Side-chain changes in a minibinder against a Chloroflexota response regulator

The target was a response regulator from Chloroflexota, or possibly one domain of it: MAKILLVEDDALIRDLIAYRLQNHHFDVVAASDGKEGVLLAKSENPDLILMDMRMPIMDGWEATEQIKTWPPTATIPIIALTAQSAAIVGQREMSVSYDGYAQKPVEFKRLLTQIESLIQQRIVA

The starting design was a 67-residue minibinder: SPYPPLNPEQEKEMEKVEAIGAEYTREMNKVRDDDSREGRRKQKEIFKKYVKILKKNPLMPEVLADL

The two are predicted to dock like this:
């Protein structure tokens, strides 16, 4: 059972996405901010991270940088959750190493397809 | 932030989502640590209540399409 770390500061959105993923047979670990997200990435060793990019305390770029620069967690795929369009995020993403993105409001079927693809790519590697 | 700002309509809708989330957090915090059968039942009821409220927000229809 693949383990997903969900980093999202809004408790309702966090619980909603976690509920949907659990119904699709994922093990979900949830964090309420980027600092907790970094700690849980290290301690839980998830197969994939869903990272909300705008959060208080530590935003998703800061969290992604810490995860991607620490060798034991550097290879965990990270999908950015963002309110901005793909074109705008793509221009900015060159400075941050994330592996995918999903524009809010999130279409769950497309998110699920991307999750499965990135996890599968990691297994083959 | 390197991202372009939200337009005024998006900001208004995000404020509504944040307000709904704040209400949910306040209600859920009263029962989140109650792992009894009744506590878990109350948690489910609060979740369902706020999912229904959130479905009315135009930014969230696709997230909620199958619920």
């Amino acid at each position: 059972m693949a383990k997903i770390l969900l980093v999202e500061d809004d408790a309702l959105i966090r619980d909603l996405i976690a509920y949907r993923l659990q119904n699709h047979h994922f093990d979900v670990v949830a964090a309420s901010d980027g600092k907790e997200g970094v700690l849980l990435a290290k301690s839980e060793n998830p197969d994939l991270i869903l990272m909300d990019m705008r959060m208080p305390i530590m935003d998703g770029w800061e969290a992604t940088e810490q995860i991607k620069t620490w060798p034991p967690t550097a290879t965990i795929p990270i999908i950015a959750l963002t309110a901005q369009s793909a074109a705008i995020v793509g221009q900015r993403e060159m400075s941050v190493s994330y592996d995918g993105y999903a524009q809010k409001p999130v279409e769950f079927k497309r998110l699920l397809t991307q999750i499965e693809s990135l996890i599968q790519q990691r297994i083959v590697a | 932030s390197p991202y372009p700002p939200l337009n005024p309509e998006q900001e208004k809708e995000m404020e509504k989502v944040e307000a709904i989330g704040a209400e949910y957090t306040r209600e859920m915090n009263k029962v989140r640590d109650d792992d009894s059968r009744e506590g878990r039942r109350k948690q489910k009821e609060i979740f369902k209540k706020y999912v229904k409220i959130l479905k009315k927000n135009p930014l969230m229809p696709e997230v909620l399409a199958d619920l």

The site comprised a target helix bearing Ala11, Leu12, Asp15, Leu16, Tyr19 and Arg20, with nearby loop residues Pro105 and Val106. Binder Tyr24, Phe47, Tyr50 and Leu54 lay against this helix, while the binder's C-terminal loop reached across Leu16, Arg20 and Pro105. All complexes were computed models, and all binding outcomes were predictions rather than measurements.

With methionine in place of Val63, the starting design was predicted to be outperformed. Valine, in the C-terminal loop, had touched target Leu16, Pro105 and Val106. Methionine exchanged Pro105 for Ile17 and kept a backbone hydrogen bond to Arg20, its longer, flexible chain perhaps fitting this hydrophobic patch more closely. Binder Glu62 also gained a hydrogen bond to the target's Phe108 backbone. This design became the current lead.

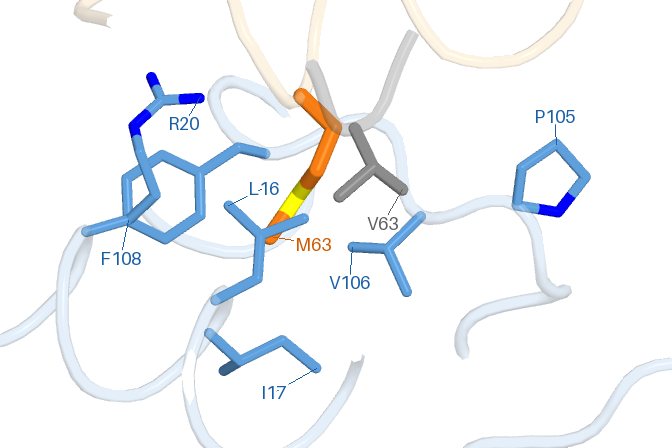
Methionine (orange) in place of Val63 (gray), with target residues including Leu16, Ile17, Arg20 and Val106 in blue. Each close-up shows one of several predicted models, with close polar atoms joined by dashes; only those that persist from model to model count as bonds in the text.

For histidine in place of Tyr50, tyrosine in place of Met60 and alanine in place of Met63, the predicted verdict was improved binding. Histidine, in the second helix, preserved the contact with target Leu12. Whereas Met60 had only grazed Leu16, tyrosine lay against Ile13 and Lys104 and hydrogen-bonded to the latter, as suits a ring with a polar tip. That may have offset the packing surrendered by Ala63, although no mutation was isolated. All three were carried forward.

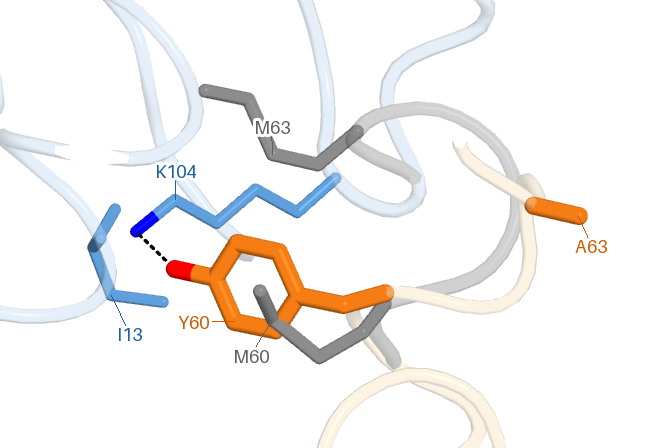
Tyrosine in place of Met60 and alanine in place of Met63, with target Ile13 and Lys104.

Lysine in place of Leu67 was predicted to be a large regression from the current lead. The terminal leucine had rested on target Tyr19, whereas lysine found no lasting partner, and binder Tyr60 lost its hold on Lys104. A positive charge was plausibly a poor substitute for a hydrophobic group beside Tyr19 and Arg20.

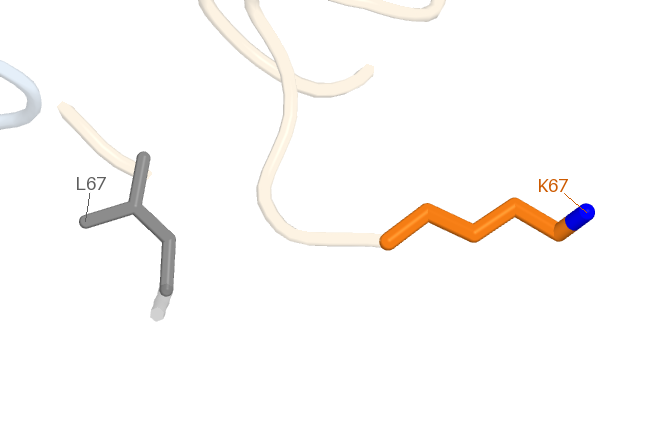
Lysine in place of Leu67, with no target residue near enough to draw.

When alanine stood in place of Lys52, the current lead was predicted to remain much the better binder. Neither residue at this second-helix position had a steady target contact. Elsewhere, binder Leu6 left target Gln84, and hydrogen bonds to Ala83 and Lys104 disappeared, so any effect was presumably indirect.

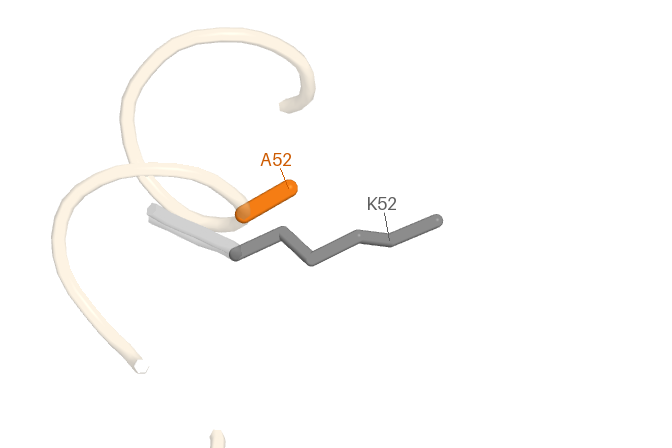
Alanine in place of Lys52, with no target residue within drawing range.

Alanine in place of Val17, isoleucine in place of Leu64 and methionine in place of Leu67 greatly worsened predicted binding. Val17, in the first helix, had packed against target Ile13, but alanine merely brushed Leu16. The binder adopted a different pose, with residues 64 and 67 moving from Arg20 and Tyr19 to Asp15, an unpromising partner for hydrophobic side chains. The mutations' separate effects could not be resolved.

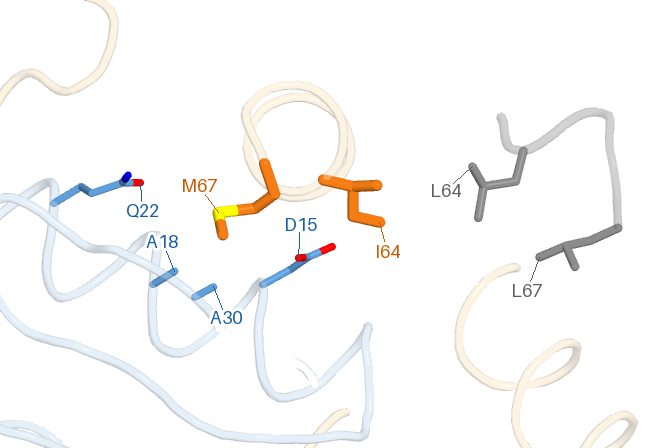
Isoleucine in place of Leu64 and methionine in place of Leu67, with target Asp15, Ala18, Gln22 and Ala30.

The design with threonine in place of Ser1, lysine in place of Glu11 and phenylalanine in place of Leu59 fell far behind in the predictions. It could not be placed reliably on the target. Previously, Ser1 had hydrogen-bonded to target Asp59, Glu11 had formed a salt bridge with Arg54, and Leu59 had skimmed Ala83 and the Lys104 loop. Reversing the charge opposite Arg54 was one possible cause, and crowding by phenylalanine another.

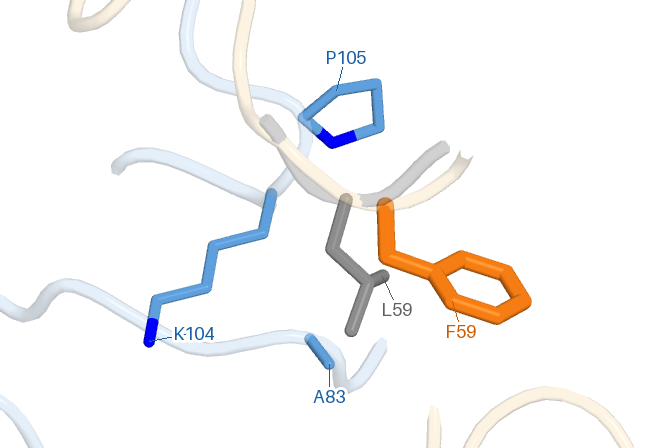
Phenylalanine in place of Leu59, overlaid on the earlier pose beside target Ala83, Lys104 and Pro105.

Given serine in place of Pro2, leucine in place of Pro4 and leucine in place of Pro58, the binder was expected to trail the current lead by a wide margin. These loop prolines had contacted target Arg92, Gln84 and Ile88, and, lightly, Pro105. The pose shifted, and among the replacements only Leu4 kept faint contacts, with Ser85 and Ile88. Because proline restricts the backbone, the loops may have become less ordered.

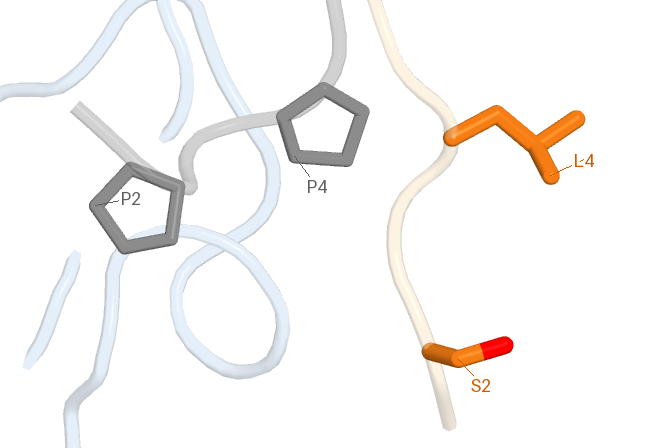
Serine in place of Pro2 and leucine in place of Pro4, with no target residue close enough to show.

With aspartate in place of Glu13, the predicted verdict was much worse binding. Neither acid, on the binder's first helix, engaged the target steadily, and binder Leu64 actually gained contacts with Arg20 and Phe108. The contacts did not explain the result, though aspartate is generally less favorable in helices.

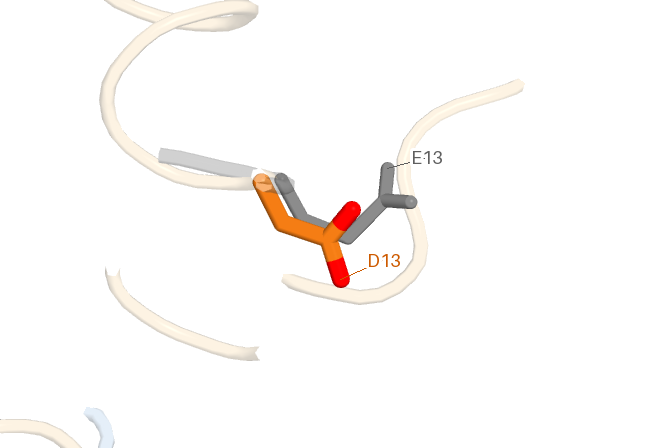
Aspartate in place of Glu13, with no target residue near enough to draw.

Alanine in place of Lys56 amounted to a large predicted regression. This second-helix lysine had made no persistent target contact, yet the variant yielded no trustworthy pose. No lost side-chain contact could account for this.

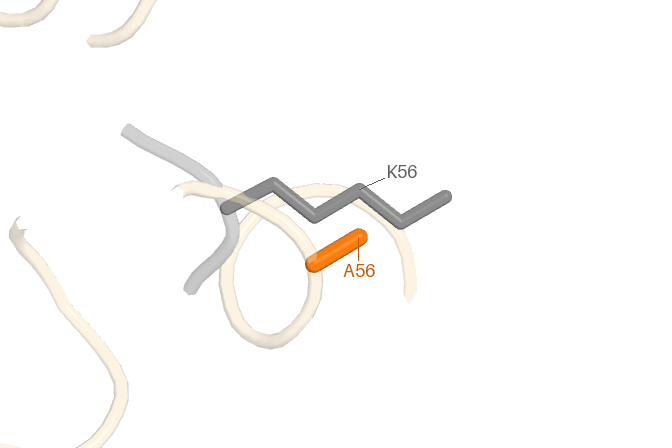
Alanine in place of Lys56, with no target residue within drawing range.

Against a design with alanine in place of Val17, lysine in place of Pro58 and serine in place of Ala63, the current lead was predicted to bind far better. Residue 17 again lost target Ile13, residue 58 lost its slight contact with Pro105, and serine, like alanine, only grazed Arg20. The salt bridge to Arg54 and hydrogen bond to Lys104 also vanished. Reduced hydrophobic bulk at position 17 may have contributed, but was never tested alone.

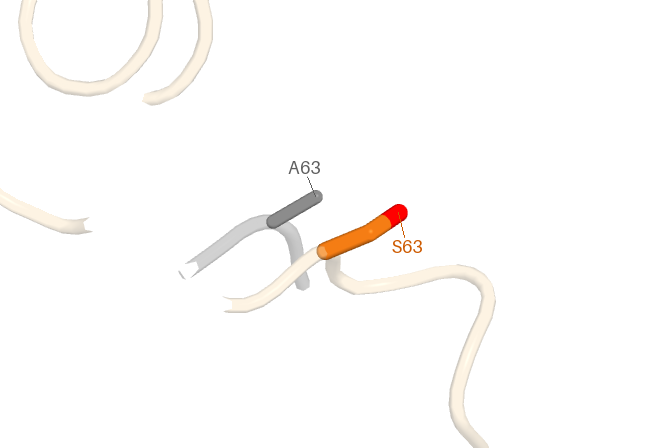
Serine in place of Ala63, with no target residue close enough to show.

Threonine in place of Pro4, asparagine in place of Phe47 and tyrosine in place of Asp66 sharply worsened modelled binding. No dependable pose emerged. Pro4 had contacted target Gln84 and Ile88, Asp66 had made a backbone hydrogen bond to Tyr19, and Phe47 had spanned Leu12, Asp15, Leu16 and Tyr19. A small polar asparagine could hardly cover that largely hydrophobic surface, making it a likely but unproven contributor.

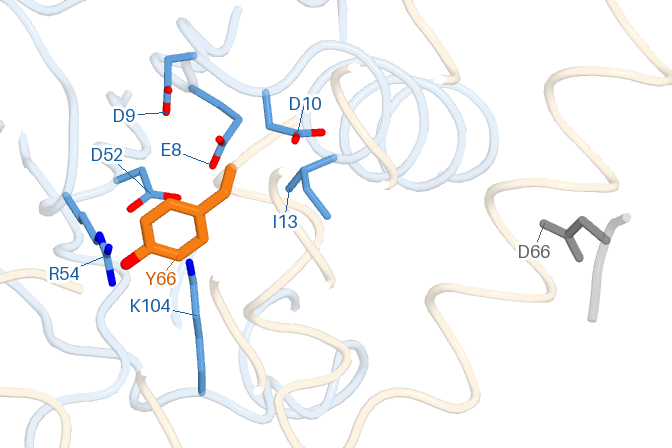
Tyrosine in place of Asp66, overlaid on the earlier pose near target residues including Asp9, Asp10, Arg54 and Lys104.

The combination of methionine in place of Tyr24, tyrosine in place of Glu62 and aspartate in place of Leu64 was computed to be a major step back. Tyr24 had covered target Ala11, Leu12 and Asp15 and donated a hydrogen bond to Asp15, which methionine cannot do. In the new pose, Met24 lay on Pro105, residue 62 moved from Glu107 toward Asn23, and Asp64 met Lys109. Losing the tyrosine anchor may have encouraged this rearrangement.

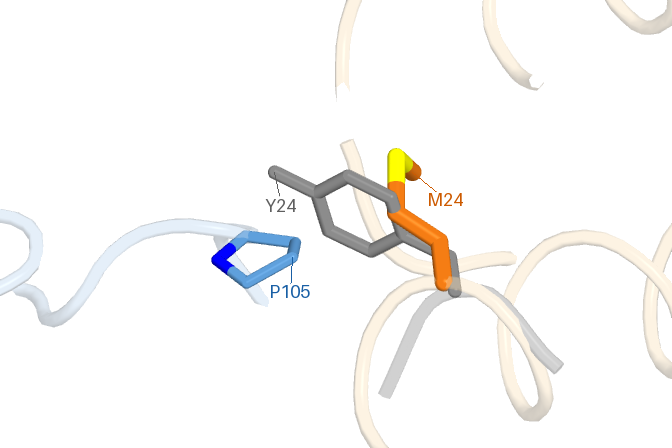
Methionine in place of Tyr24, with target Pro105.

With tyrosine in place of Met14, lysine in place of Glu62 and glutamate in place of Ala63, the current lead was expected to stay far ahead. Tyr14, like methionine, scarcely reached target Arg54, and added only a light touch on Lys104. Residue 62 lost its contact with Glu107. Glu63 made a backbone hydrogen bond to Arg20 but brought its negative charge close to Glu107, possibly causing repulsion.

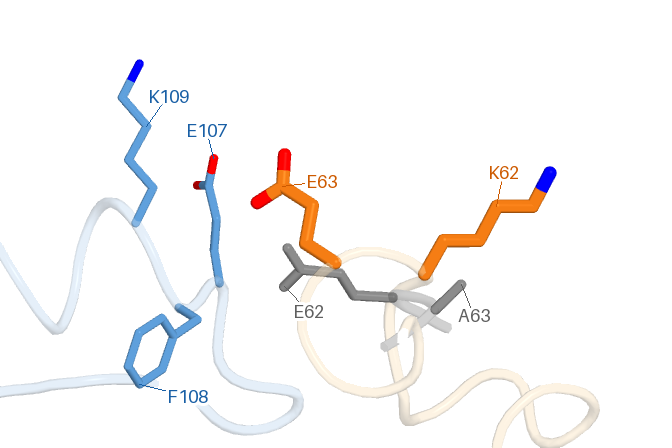
Lysine in place of Glu62 and glutamate in place of Ala63, with target Glu107, Phe108 and Lys109.

For lysine in place of Arg40, the predicted verdict was worse binding. This second-helix position kept its charge and had no steady target partner in either form. Binder Leu67 gained target Leu16, while N-terminal contacts with Met53, Ala83 and Gln84 were lost, for no evident reason.

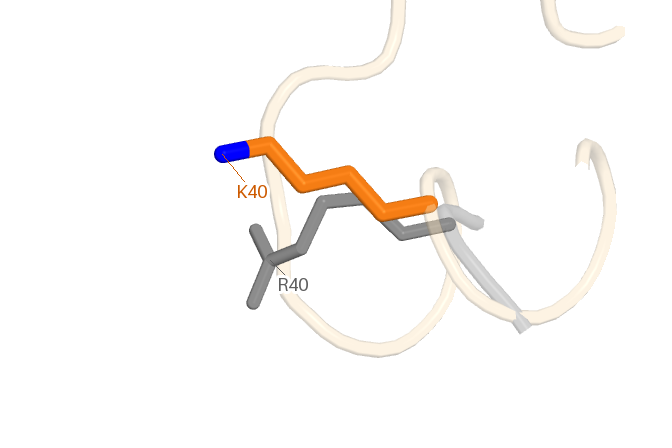
Lysine in place of Arg40, with no target residue near enough to draw.

Histidine in place of Tyr3, arginine in place of Glu18 and tyrosine in place of Leu64 together marked a steep predicted decline. Tyr3 had packed among target Met53, Trp61, Gln84 and Val89 and hydrogen-bonded to Thr82. The smaller histidine kept only Trp61 and bonded to Asp59. Arginine abolished Glu18's salt bridge with Arg54. These losses apparently outweighed any benefit from Tyr64 settling against Leu16, Ile17 and Val106.

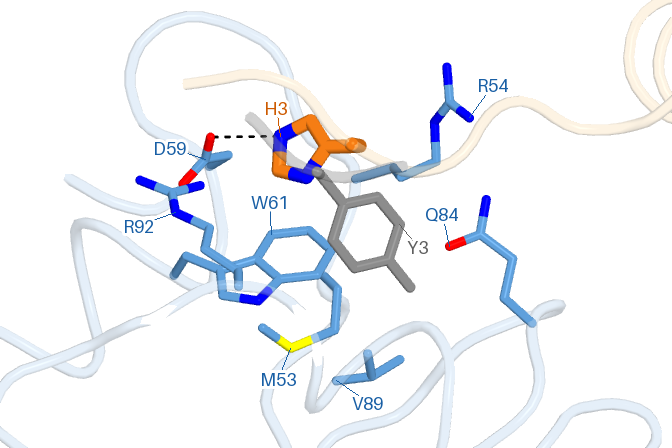
Histidine in place of Tyr3, with target residues including Met53, Asp59, Trp61, Gln84 and Val89.

With glutamine in place of Gly21, alanine in place of Lys56 and alanine in place of Pro61, the current lead was predicted to be greatly outperformed. Glycine, in the first helix, had only skimmed target Asp10 and Leu12. Glutamine packed against Asp10, plausibly filling a gap with a polar group that also favors helix formation. Ala56 made no steady contact, and Ala61 gave up Pro105. The pose shifted, bringing binder Tyr60 onto Pro105 and Leu67 onto Arg20, while Tyr3 left Met53 and Trp61. Since Ala56 had fared badly alone, its effect evidently depended on context, and no single mutation could be credited. All three were retained.

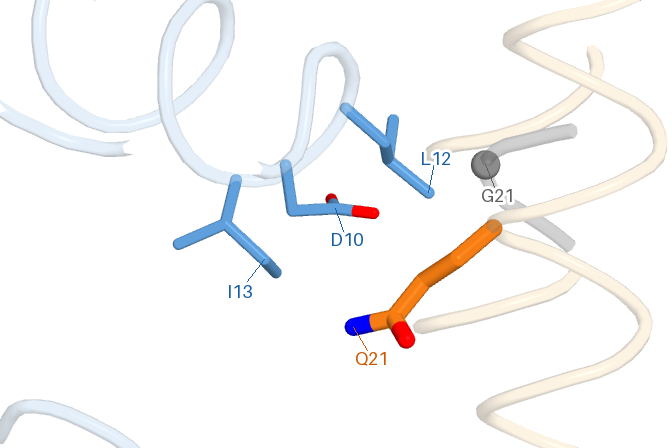
Glutamine in place of Gly21, with target Asp10, Leu12 and Ile13.

This design was the best overall, with a confidently modelled interface and far better predicted binding than the start. It carried Gln21, His50, Ala56, Tyr60, Ala61 and Ala63: SPYPPLNPEQEKEMEKVEAIQAEYTREMNKVRDDDSREGRRKQKEIFKKHVKILKANPLYAEALADL

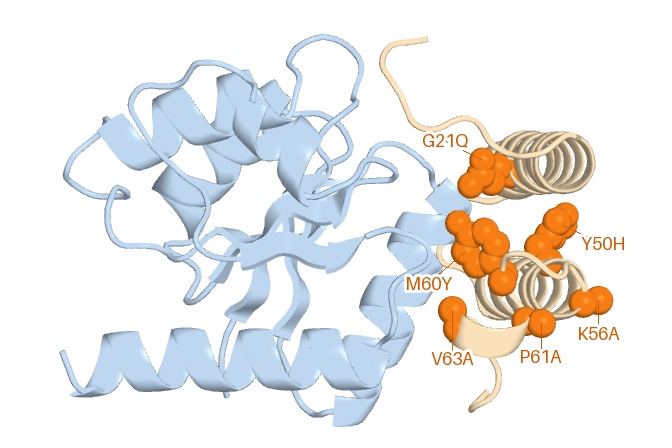
The final complex, with the target pale blue, the binder pale orange and side chains differing from the start as orange spheres.

The predictions favored a binder that covered the target helix with aromatic and hydrophobic side chains. Tyrosine at binder position 24 combined packing on Ala11 and Leu12 with a hydrogen bond to Asp15, phenylalanine at 47 covered Leu16 and Tyr19, and histidine at 50 and leucine at 54 met Leu12. Polar glutamine at 21 suited the edge at Asp10. In the C-terminal loop, the favored arrangement placed tyrosine at 60 against Ile13 and Pro105, leucines at 64 and 67 against Leu16 and Arg20, and aspartate at 66 in a salt bridge with Arg20. Position 63 offered Arg20 a backbone hydrogen bond and accommodated methionine or, alongside other mutations, alanine.

The predictions disfavored lysine at 67 and, less certainly because the mutations came in groups, removal of the aromatic rings at 24 or 47, positive charges facing target Arg54 and an acid beside Glu107. They also argued against assuming that positions without target contacts were free to change, since single mutations at binder positions 13, 40, 52 and 56 each lowered predicted binding.